# Designing a minibinder against a Pseudonocardiaceae NUDIX domain-containing protein

Target sequence: MTEFAREQVPPAVLSEQSRDPRLQYVVGAVILDGKGRAYIQQRSWHVRHFPGCWDIVGGHVEPGETLHQALAREVEEETGWDLTRVHRAVSHFDWCGNDGITRREIDVVAEAAGDLSRPVLERDKFINWAWADENTLRRLARLGTSEESVMIRMCLNVIATANKQ

Starting binder sequence: MDEEVKKILDGMDHSELKEAFKFLMKVAAKFVKENPDNPLDDDDYFELQEALVYLYRKLKEIERR

The predicted pose of the binder on its target:
């Protein structure tokens, strides 16, 4: 199989030129292993919001960062891996947190490098990880909360599009 | 999740549910430490996750009331 095509986040979605300075940005990545699996990680049971839920890598963009820089930083912080490729946007939506702040989330398909069999989870935020194939994602989707199910179904759609049919 | 396990958990009060939840969290943490390679592929670990979600939901229901 050839490498995923370079690209593919539409310029307007990740472009700094399209960025709205009034919004806080959140970036996330469905990281693929090229073997029909997506990387997911489990939020600690001790966090206030969505404890124990399975999620993709991601987080808030900090002042002075581009969207790509923020995503690369979050990938390194949460897994110890290096973000190598960003392929395409798969989710772009606004949401309001419990603090009343409106956020714009951009989630992409990506690849990373490092020891993919041994992520180094960010202490106190995540307690577990998995490379989840379609079957595992379907099982989790039936188990999880509605918010968790949205993230897991996004991963399912990404796997179906990326690999094989 | 095993129906017998669910029946046992359904019979627990709030204090018992909290202790069961804490215990299962420790079991899950130990499992991951001892089996670091993709633990959700293990059916026993997945069932443990099912139990944790179930307990969490029961605890949240009680705490809302």
């Amino acid at each position: 199989m050839t490498e995923f095509a370079r690209e593919q986040v539409p310029p307007a979605v990740l472009s700094e030129q399209s960025r709205d300075p009034r919004l806080q940005y959140v970036v996330g990545a469905v990281i693929l292993d090229g073997k029909g699996r997506a990387y997911i990680q489990q939020r600690s049971w001790h966090v206030r919001h969505f404890p124990g839920c399975w999620d993709i890598v991601g987080g808030h963009v900090e002042p002075g960062e581009t969207l790509h820089q923020a995503l690369a930083r979050e990938v390194e912080e949460e897994t110890g891996w290096d973000l190598t490729r960003v392929h395409r946007a798969v989710s772009h939506f606004d949401w309001c947190g419990n603090d009343g702040i409106t956020r714009r989330e951009i989630d992409v398909v990506a690849e990373a490098a490092g020891d993919l069999s041994r992520p180094v989870l960010e202490r106190d935020k995540f307690i577990n990880w998995a490379w989840a194939d379609e079957n595992t994602l379907r099982r989790l989707a039936r188990l999880g909360t509605s918010e968790e199910s949205v993230m897991i179904r996004m991963c399912l759609n990404v796997i179906a599009t990326a690999n094989k049919q | 999740m095993d129906e017998e396990v669910k029946k046992i958990l359904d019979g627990m009060d709030h204090s018992e549910l909290k202790e069961a939840f804490k215990f299962l969290m420790k079991v899950a943490a130990k499992f991951v430490k001892e089996n670091p390679d993709n633990p959700l592929d293990d059916d026993d670990y997945f069932e443990l996750q099912e139990a944790l979600v179930y307990l969490y939901r029961k605890l949240k229901e009680i705490e809302r009331r």

All structures and binding outcomes here are computational predictions, not measurements.

## Step 1

Q: Is the binder predicted to bind better with p.Asp43Gln, p.Tyr56Leu and p.Arg57Ser?

A: No, worse. In the starting binder's helix 3, Asp43 forms a salt bridge with target Arg139, Tyr56 rests against target Trp45 and Pro51, and Arg57 hydrogen-bonds to the target backbone at Leu143 and Gly144. The variant cannot be placed reliably, but losing both charges and the ring may undo these contacts.

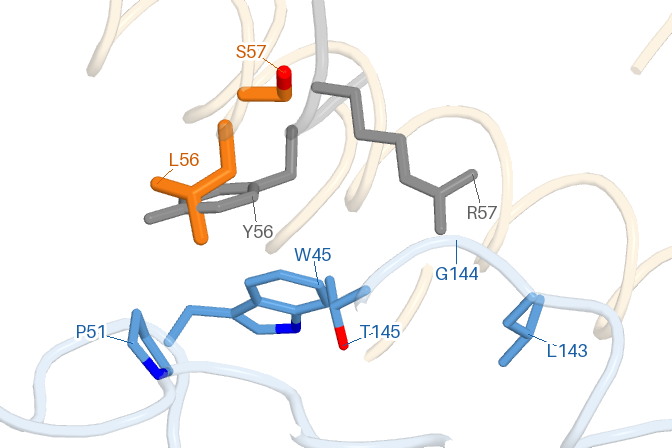
Substitutions p.Tyr56Leu and p.Arg57Ser (old side chains gray, new orange) near target Trp45, Pro51 and Leu143 (blue). Here and below, any dashes link polar atoms that lie close in one sampled model; the text counts only contacts that most of the models share.

## Step 2

Q: Do p.Asn38Tyr, p.Asp43Trp and p.Leu52Phe leave predicted affinity intact?

A: No, it drops sharply. Bulky rings replace the binder's salt-bridging Asp43, its loop residue Asn38, which hydrogen-bonds to target Trp131's backbone, and its Leu52, which touches target Trp45. With no dependable model of the complex, their effects cannot be separated.

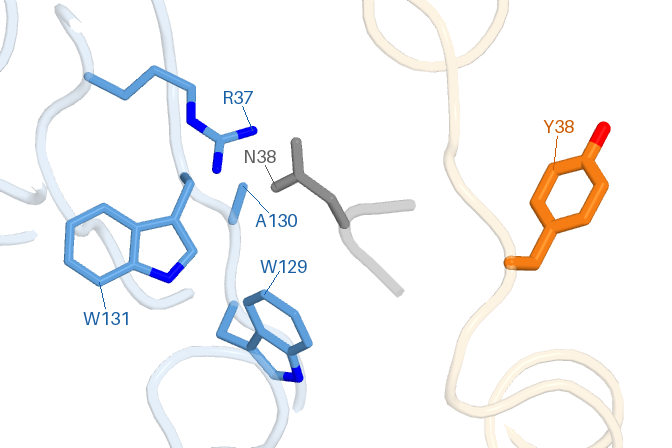
Substitution p.Asn38Tyr, overlaid on the earlier pose, near target Trp129 and Trp131.

## Step 3

Q: Are p.Met25Ile, p.Asn38His and p.Leu52Phe predicted to strengthen or weaken binding?

A: To weaken it greatly. Binder Met25, in helix 2, lies against target Trp45 and His46, so two neighbours of that tryptophan change shape while the loop loses its asparagine. The variant's placement is uncertain, as is the culprit.

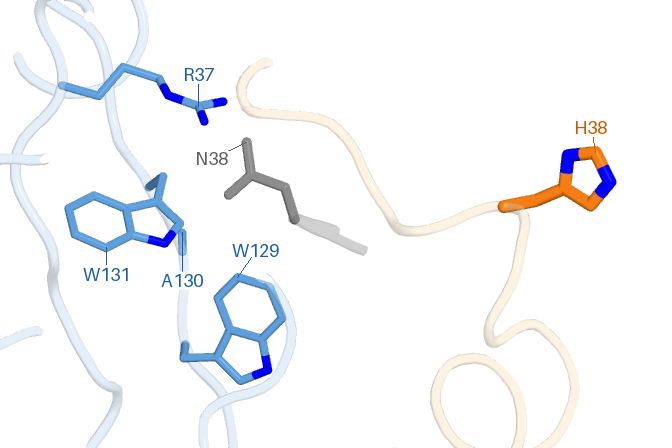
Substitution p.Asn38His, overlaid on the earlier pose, near target Trp129 and Trp131.

## Step 4

Q: Is the variant with p.Phe21Tyr and p.Tyr45Thr a predicted improvement on the current lead?

A: No, a large setback, with no clear binding arrangement. Binder Phe21 contacts target Trp45, and binder Tyr45 hydrogen-bonds to target Asn128. The added hydroxyl may disturb the first contact, or threonine may be too short for the second.

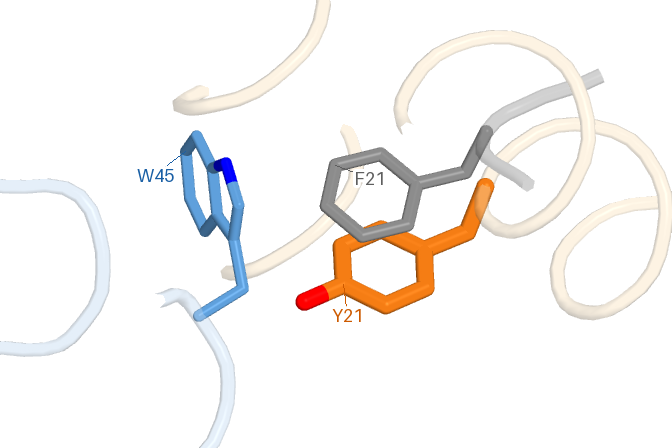
Substitution p.Phe21Tyr beside target Trp45.

## Step 5

Q: Would adopting p.Asn38Arg, p.Tyr56Pro and p.Arg57Lys improve modelled binding?

A: No, it is far worse, and the complex is unresolved. All three binder positions contact the target beforehand. Proline is one suspect, since it removes the ring facing target Trp45 and Pro51 and tends to break helices.

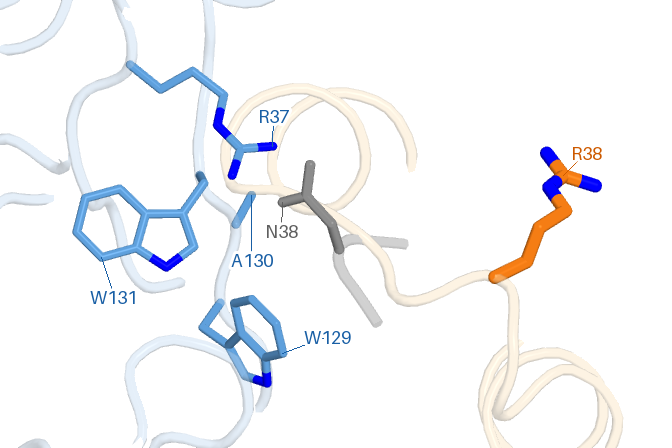
Substitution p.Asn38Arg, overlaid on the earlier pose, near target Arg37 and Trp131.

## Step 6

Q: Do p.Leu40Pro and p.Gln49His improve or worsen predicted binding?

A: Neither; they look neutral and are not kept. In the binder's loop, Pro40 retains leucine's contacts with target Trp54 and Ala130 but loses Thr136 and Leu140. Binder His49 preserves the hydrogen bond to target Gln42 and also meets Trp54, perhaps compensating. Binder Tyr45 switches its hydrogen bond from target Asn128 to Gln42.

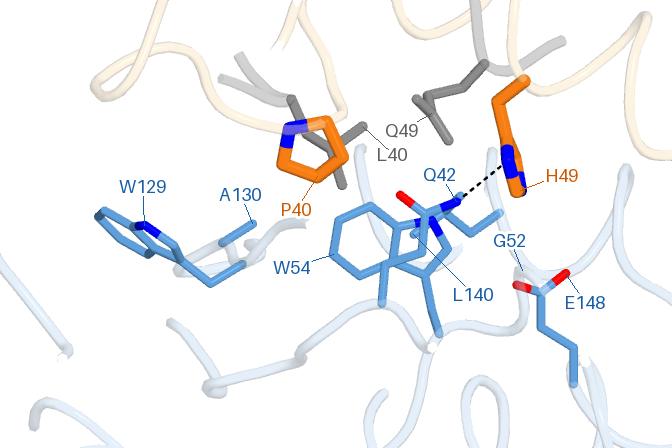
Substitutions p.Leu40Pro and p.Gln49His near target Gln42, Trp54 and Ala130.

## Step 7

Q: Is the binder expected to bind better with p.Val53Pro?

A: No, much worse. Binder Val53 contacts target Leu143 from within helix 3. Proline lacks the backbone amide hydrogen that a helix needs, so distortion is plausible, though no trustworthy structure confirms it.

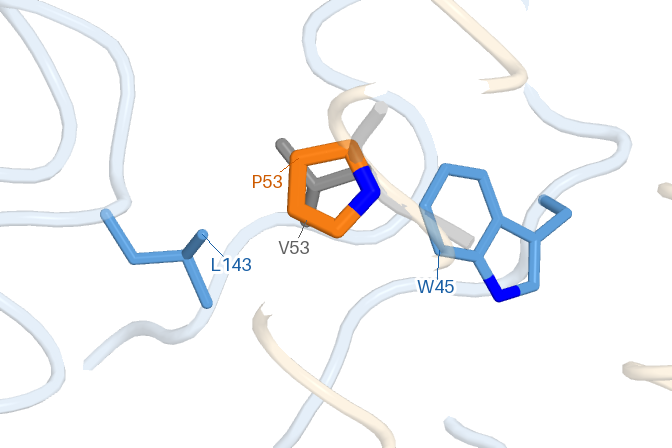
Substitution p.Val53Pro, overlaid on the earlier pose, near target Trp45 and Leu143.

## Step 8

Q: Does computed affinity hold up with p.Asn38Lys, p.Leu40Met and p.Tyr56Leu?

A: No, it drops. Two of the binder's loop contacts get longer, more flexible side chains, and the resulting fit is uncertain. As in step 1, binder Leu56 accompanies a loss, suggesting that target Trp45 and Pro51 prefer a ring.

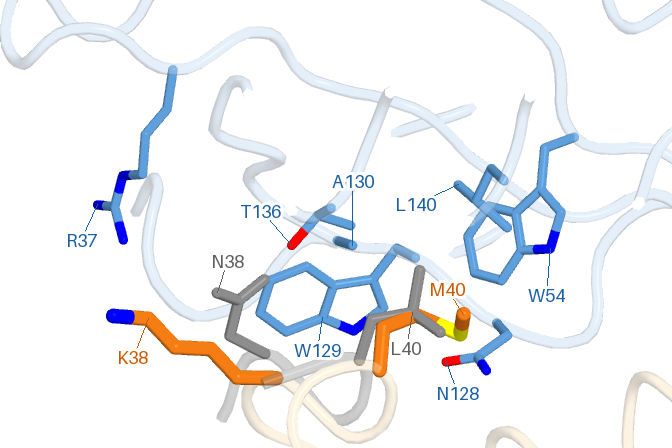
Substitutions p.Leu40Met and p.Asn38Lys near target Trp54, Ala130 and Leu140.

## Step 9

Q: Is p.Gln49Glu predicted to strengthen or weaken binding?

A: To weaken it severely. Binder Gln49, in helix 3, hydrogen-bonds to target Gln42. Glutamate is similar in shape but charged, and cannot donate a hydrogen bond. The variant finds no convincing placement, possibly because burying that charge is costly.

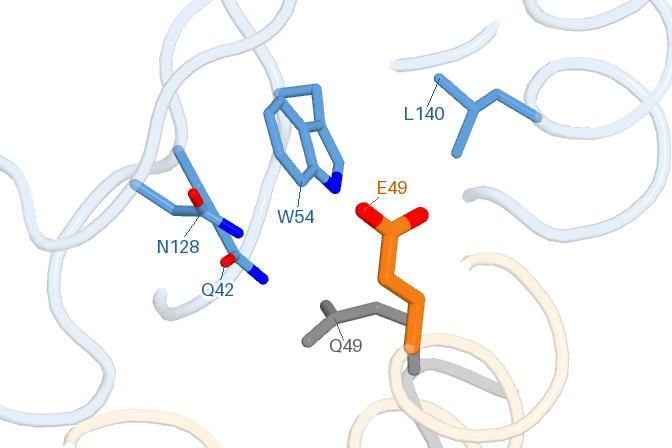
Substitution p.Gln49Glu, overlaid on the earlier pose, near target Gln42, Trp54 and Leu140.

## Step 10

Q: Is p.Met25Glu predicted to improve on the current lead?

A: Yes, and this variant replaces the starting design as the current lead. Binder Glu25 still lies against target Trp45, and turns methionine's simple contact with target His46 into a hydrogen bond. Its carbon stem and polar tip appear to suit these two neighbours.

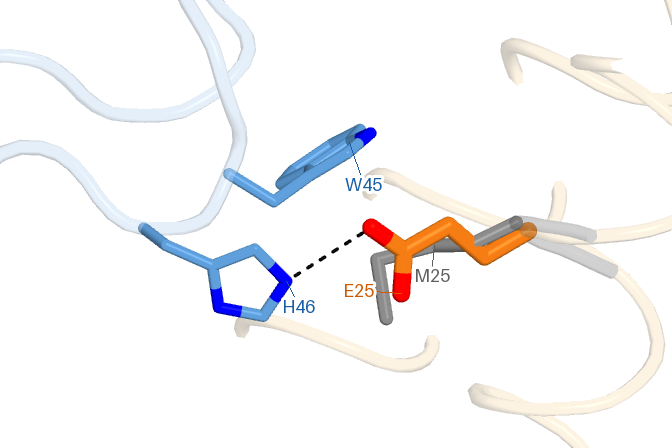
Substitution p.Met25Glu beside target Trp45 and His46.

## Step 11

Q: Would adding p.Asp37Gly and p.Tyr56His improve modelled binding?

A: Yes, and both carry forward. In the binder's loop, Asp37 has no stable partner, whereas Gly37 grazes target Trp129, Ala130 and Trp131. Binder His56 keeps a ring against target Trp45 and Pro51. Glycine may let the loop settle closer, but neither substitution is isolated here.

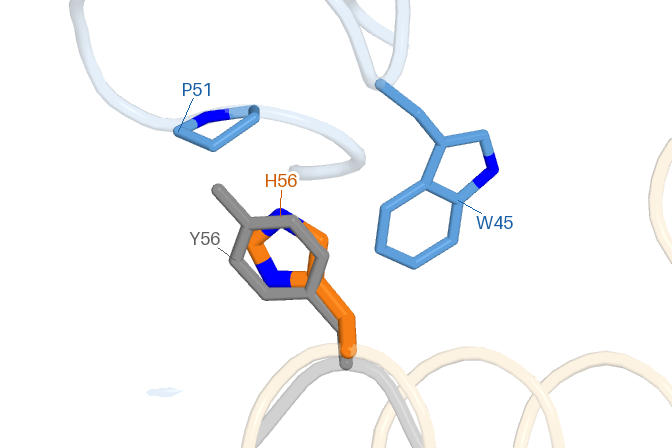
Substitution p.Tyr56His beside target Trp45 and Pro51.

## Step 12

Q: Do p.Phe46Gln and p.Leu52Ile improve or worsen predicted binding?

A: They worsen it greatly, leaving the binder's position in doubt. Binder Phe46 covers target Arg139, Leu140 and Leu143, a largely nonpolar surface that glutamine probably suits poorly. Binder Ile52 also changes the branching beside target Trp45.

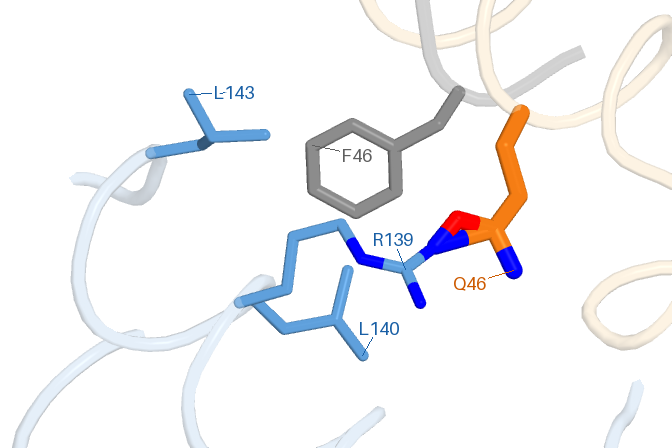
Substitution p.Phe46Gln near target Arg139, Leu140 and Leu143.

## Step 13

Q: Is binding predicted to be better with p.Val32Tyr, p.Asn38Phe and p.Phe46Arg?

A: No, far worse. Binder Tyr32 adds target Ile127 to valine's contact with Asn128, but binder Phe38 only brushes target Trp129, and binder Arg46 scarcely reaches target Leu143. The binder shifts, losing its Asp43 salt bridge, its Tyr45 hydrogen bond and its Glu50 contact with target Leu143. New contacts with target Trp129 and Trp45 apparently cannot compensate.

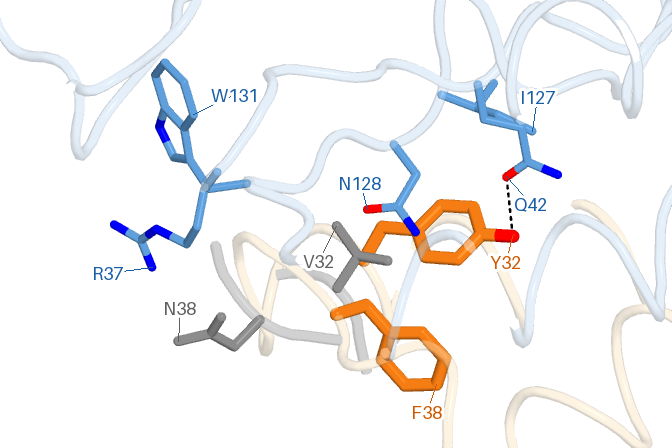
Substitutions p.Val32Tyr and p.Asn38Phe near target Ile127, Asn128 and Trp131.

## Step 14

Q: Do p.Leu40Lys and p.Phe46Leu leave predicted affinity intact?

A: No, it falls. Binder Lys40 trades target Trp54 for Ala130, while binder Leu46 keeps only target Leu143, losing Arg139 and Leu140. Reduced nonpolar coverage seems to outweigh new contacts from binder Pro39 to target Asn128 and binder Tyr45 to target Gln42.

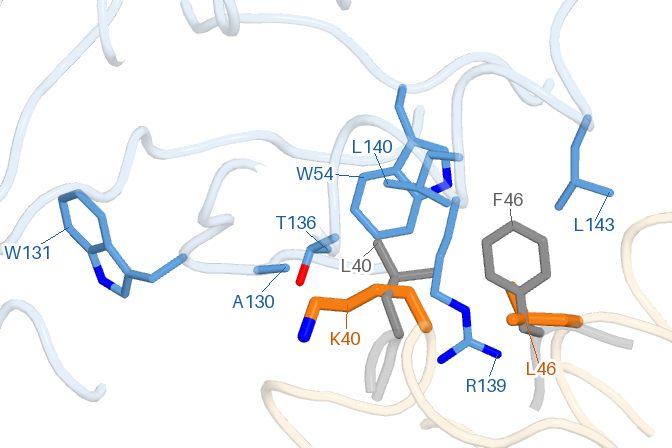
Substitutions p.Leu40Lys and p.Phe46Leu near target Trp54, Leu140 and Leu143.

## Step 15

Q: Are p.Val32Ile and p.Gln49Leu predicted to strengthen or weaken binding?

A: To strengthen it, so both join the current lead. Binder Ile32, in helix 2, keeps valine's contact with target Asn128. Binder Leu49 gives up the hydrogen bond to target Gln42 and leans on target Leu143. That bond looks dispensable, which supports charge as the problem in step 9.

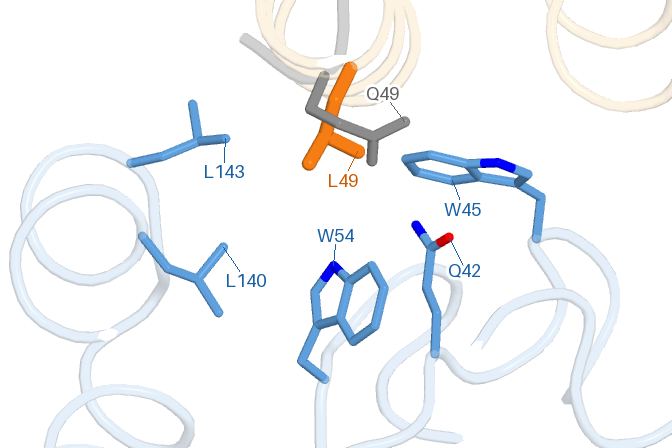
Substitution p.Gln49Leu near target Gln42, Trp54 and Leu143.

## Step 16

Q: Is p.Phe23Tyr a predicted improvement on the current lead?

A: No, roughly equal, and it is set aside. Neither ring at this position in the binder's helix 2 makes lasting contact with the target, so the hydroxyl presumably has little to offer.

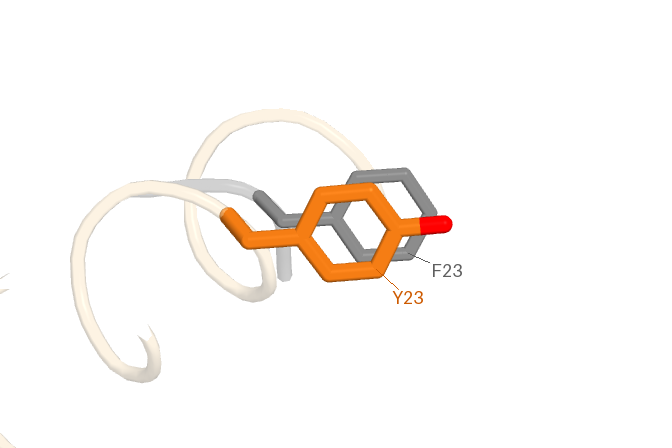
Substitution p.Phe23Tyr, with no target residue close enough to draw.

## Step 17

Q: Would adopting p.Lys7Gln improve modelled binding?

A: No, it is a lateral change, and the current lead stays. Neither side chain engages the target steadily from the binder's helix 1, which probably explains why removing the charge matters little.

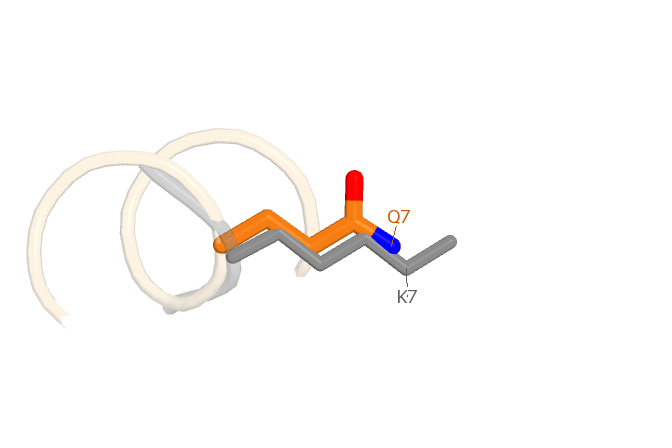
Substitution p.Lys7Gln, with no target residue close enough to draw.

## Step 18

Q: Do p.Lys22Gly, p.Pro39Thr and p.Glu61Arg improve or worsen predicted binding?

A: They improve it, and all are kept. Binder Pro39 only skims target Asn128 and Trp129, whereas Thr39 hydrogen-bonds to that asparagine. Binder positions 22 and 61 have no steady target partner before or after. Meanwhile, binder Asn38 and Asp41 lose hydrogen bonds to target Trp131's backbone and Thr136, respectively, so the contacts only partly explain the gain.

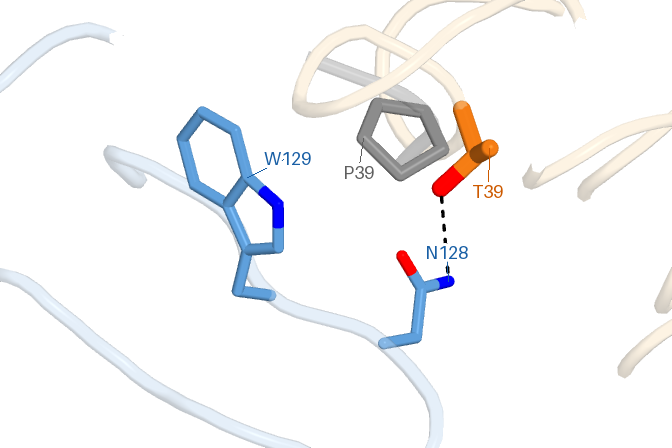
Substitution p.Pro39Thr beside target Asn128 and Trp129.

## Step 19

Q: Is the binder expected to bind better with p.Leu49Phe and p.His56Tyr?

A: No, about the same, so neither is kept. Binder Phe49 reaches target Trp45 and Trp54 as well as Leu143, and binder Tyr56 matches histidine's contacts. The extra contact may add little, or the substitutions may offset each other.

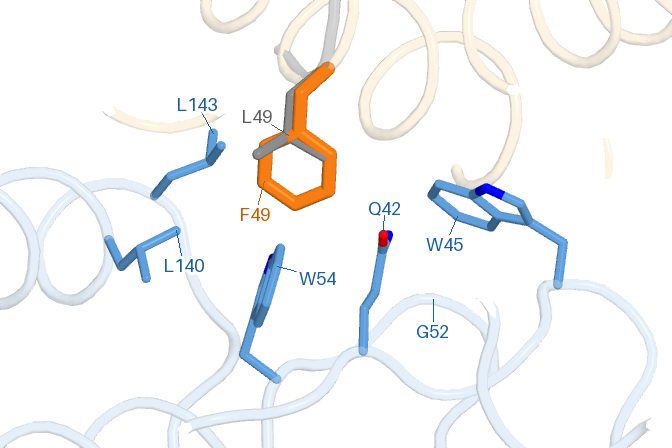
Substitution p.Leu49Phe near target Trp45, Trp54 and Leu143.

## What this target wants

The best design comes from step 18 and is predicted to bind far better than the start. It carries p.Lys22Gly, p.Met25Glu, p.Val32Ile, p.Asp37Gly, p.Pro39Thr, p.Gln49Leu, p.Tyr56His and p.Glu61Arg.

Final sequence: MDEEVKKILDGMDHSELKEAFGFLEKVAAKFIKENPGNTLDDDDYFELLEALVYLHRKLKRIERR

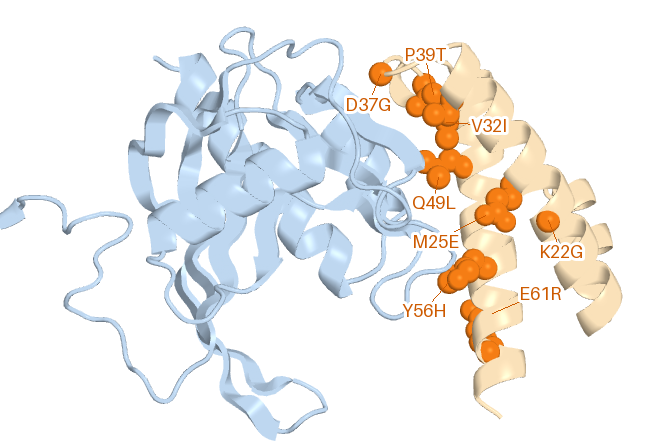
The final complex, with the target pale blue, the binder pale orange and side chains that differ from the start as orange spheres.

The predictions favor surrounding target Trp45 with binder Phe21, Leu52 and a ring at 56, either histidine or tyrosine. Binder Glu25, the only gain isolated to one substitution, joins this cluster and hydrogen-bonds to target His46.

Around target Leu140 and Leu143, they favor nonpolar cover from binder Leu40, Phe46 and Val53, plus an uncharged residue such as leucine at 49. Polar links complete the interface: binder Asp43 to target Arg139, binder Thr39 and Tyr45 to target Asn128, and binder Arg57 to the target backbone.

They most clearly disfavor proline within the binder's helix 3 and glutamate at 49. Removing the binder's rings at 46 or 56, or its acid at 43, also looks costly, although that evidence comes only from combined substitutions.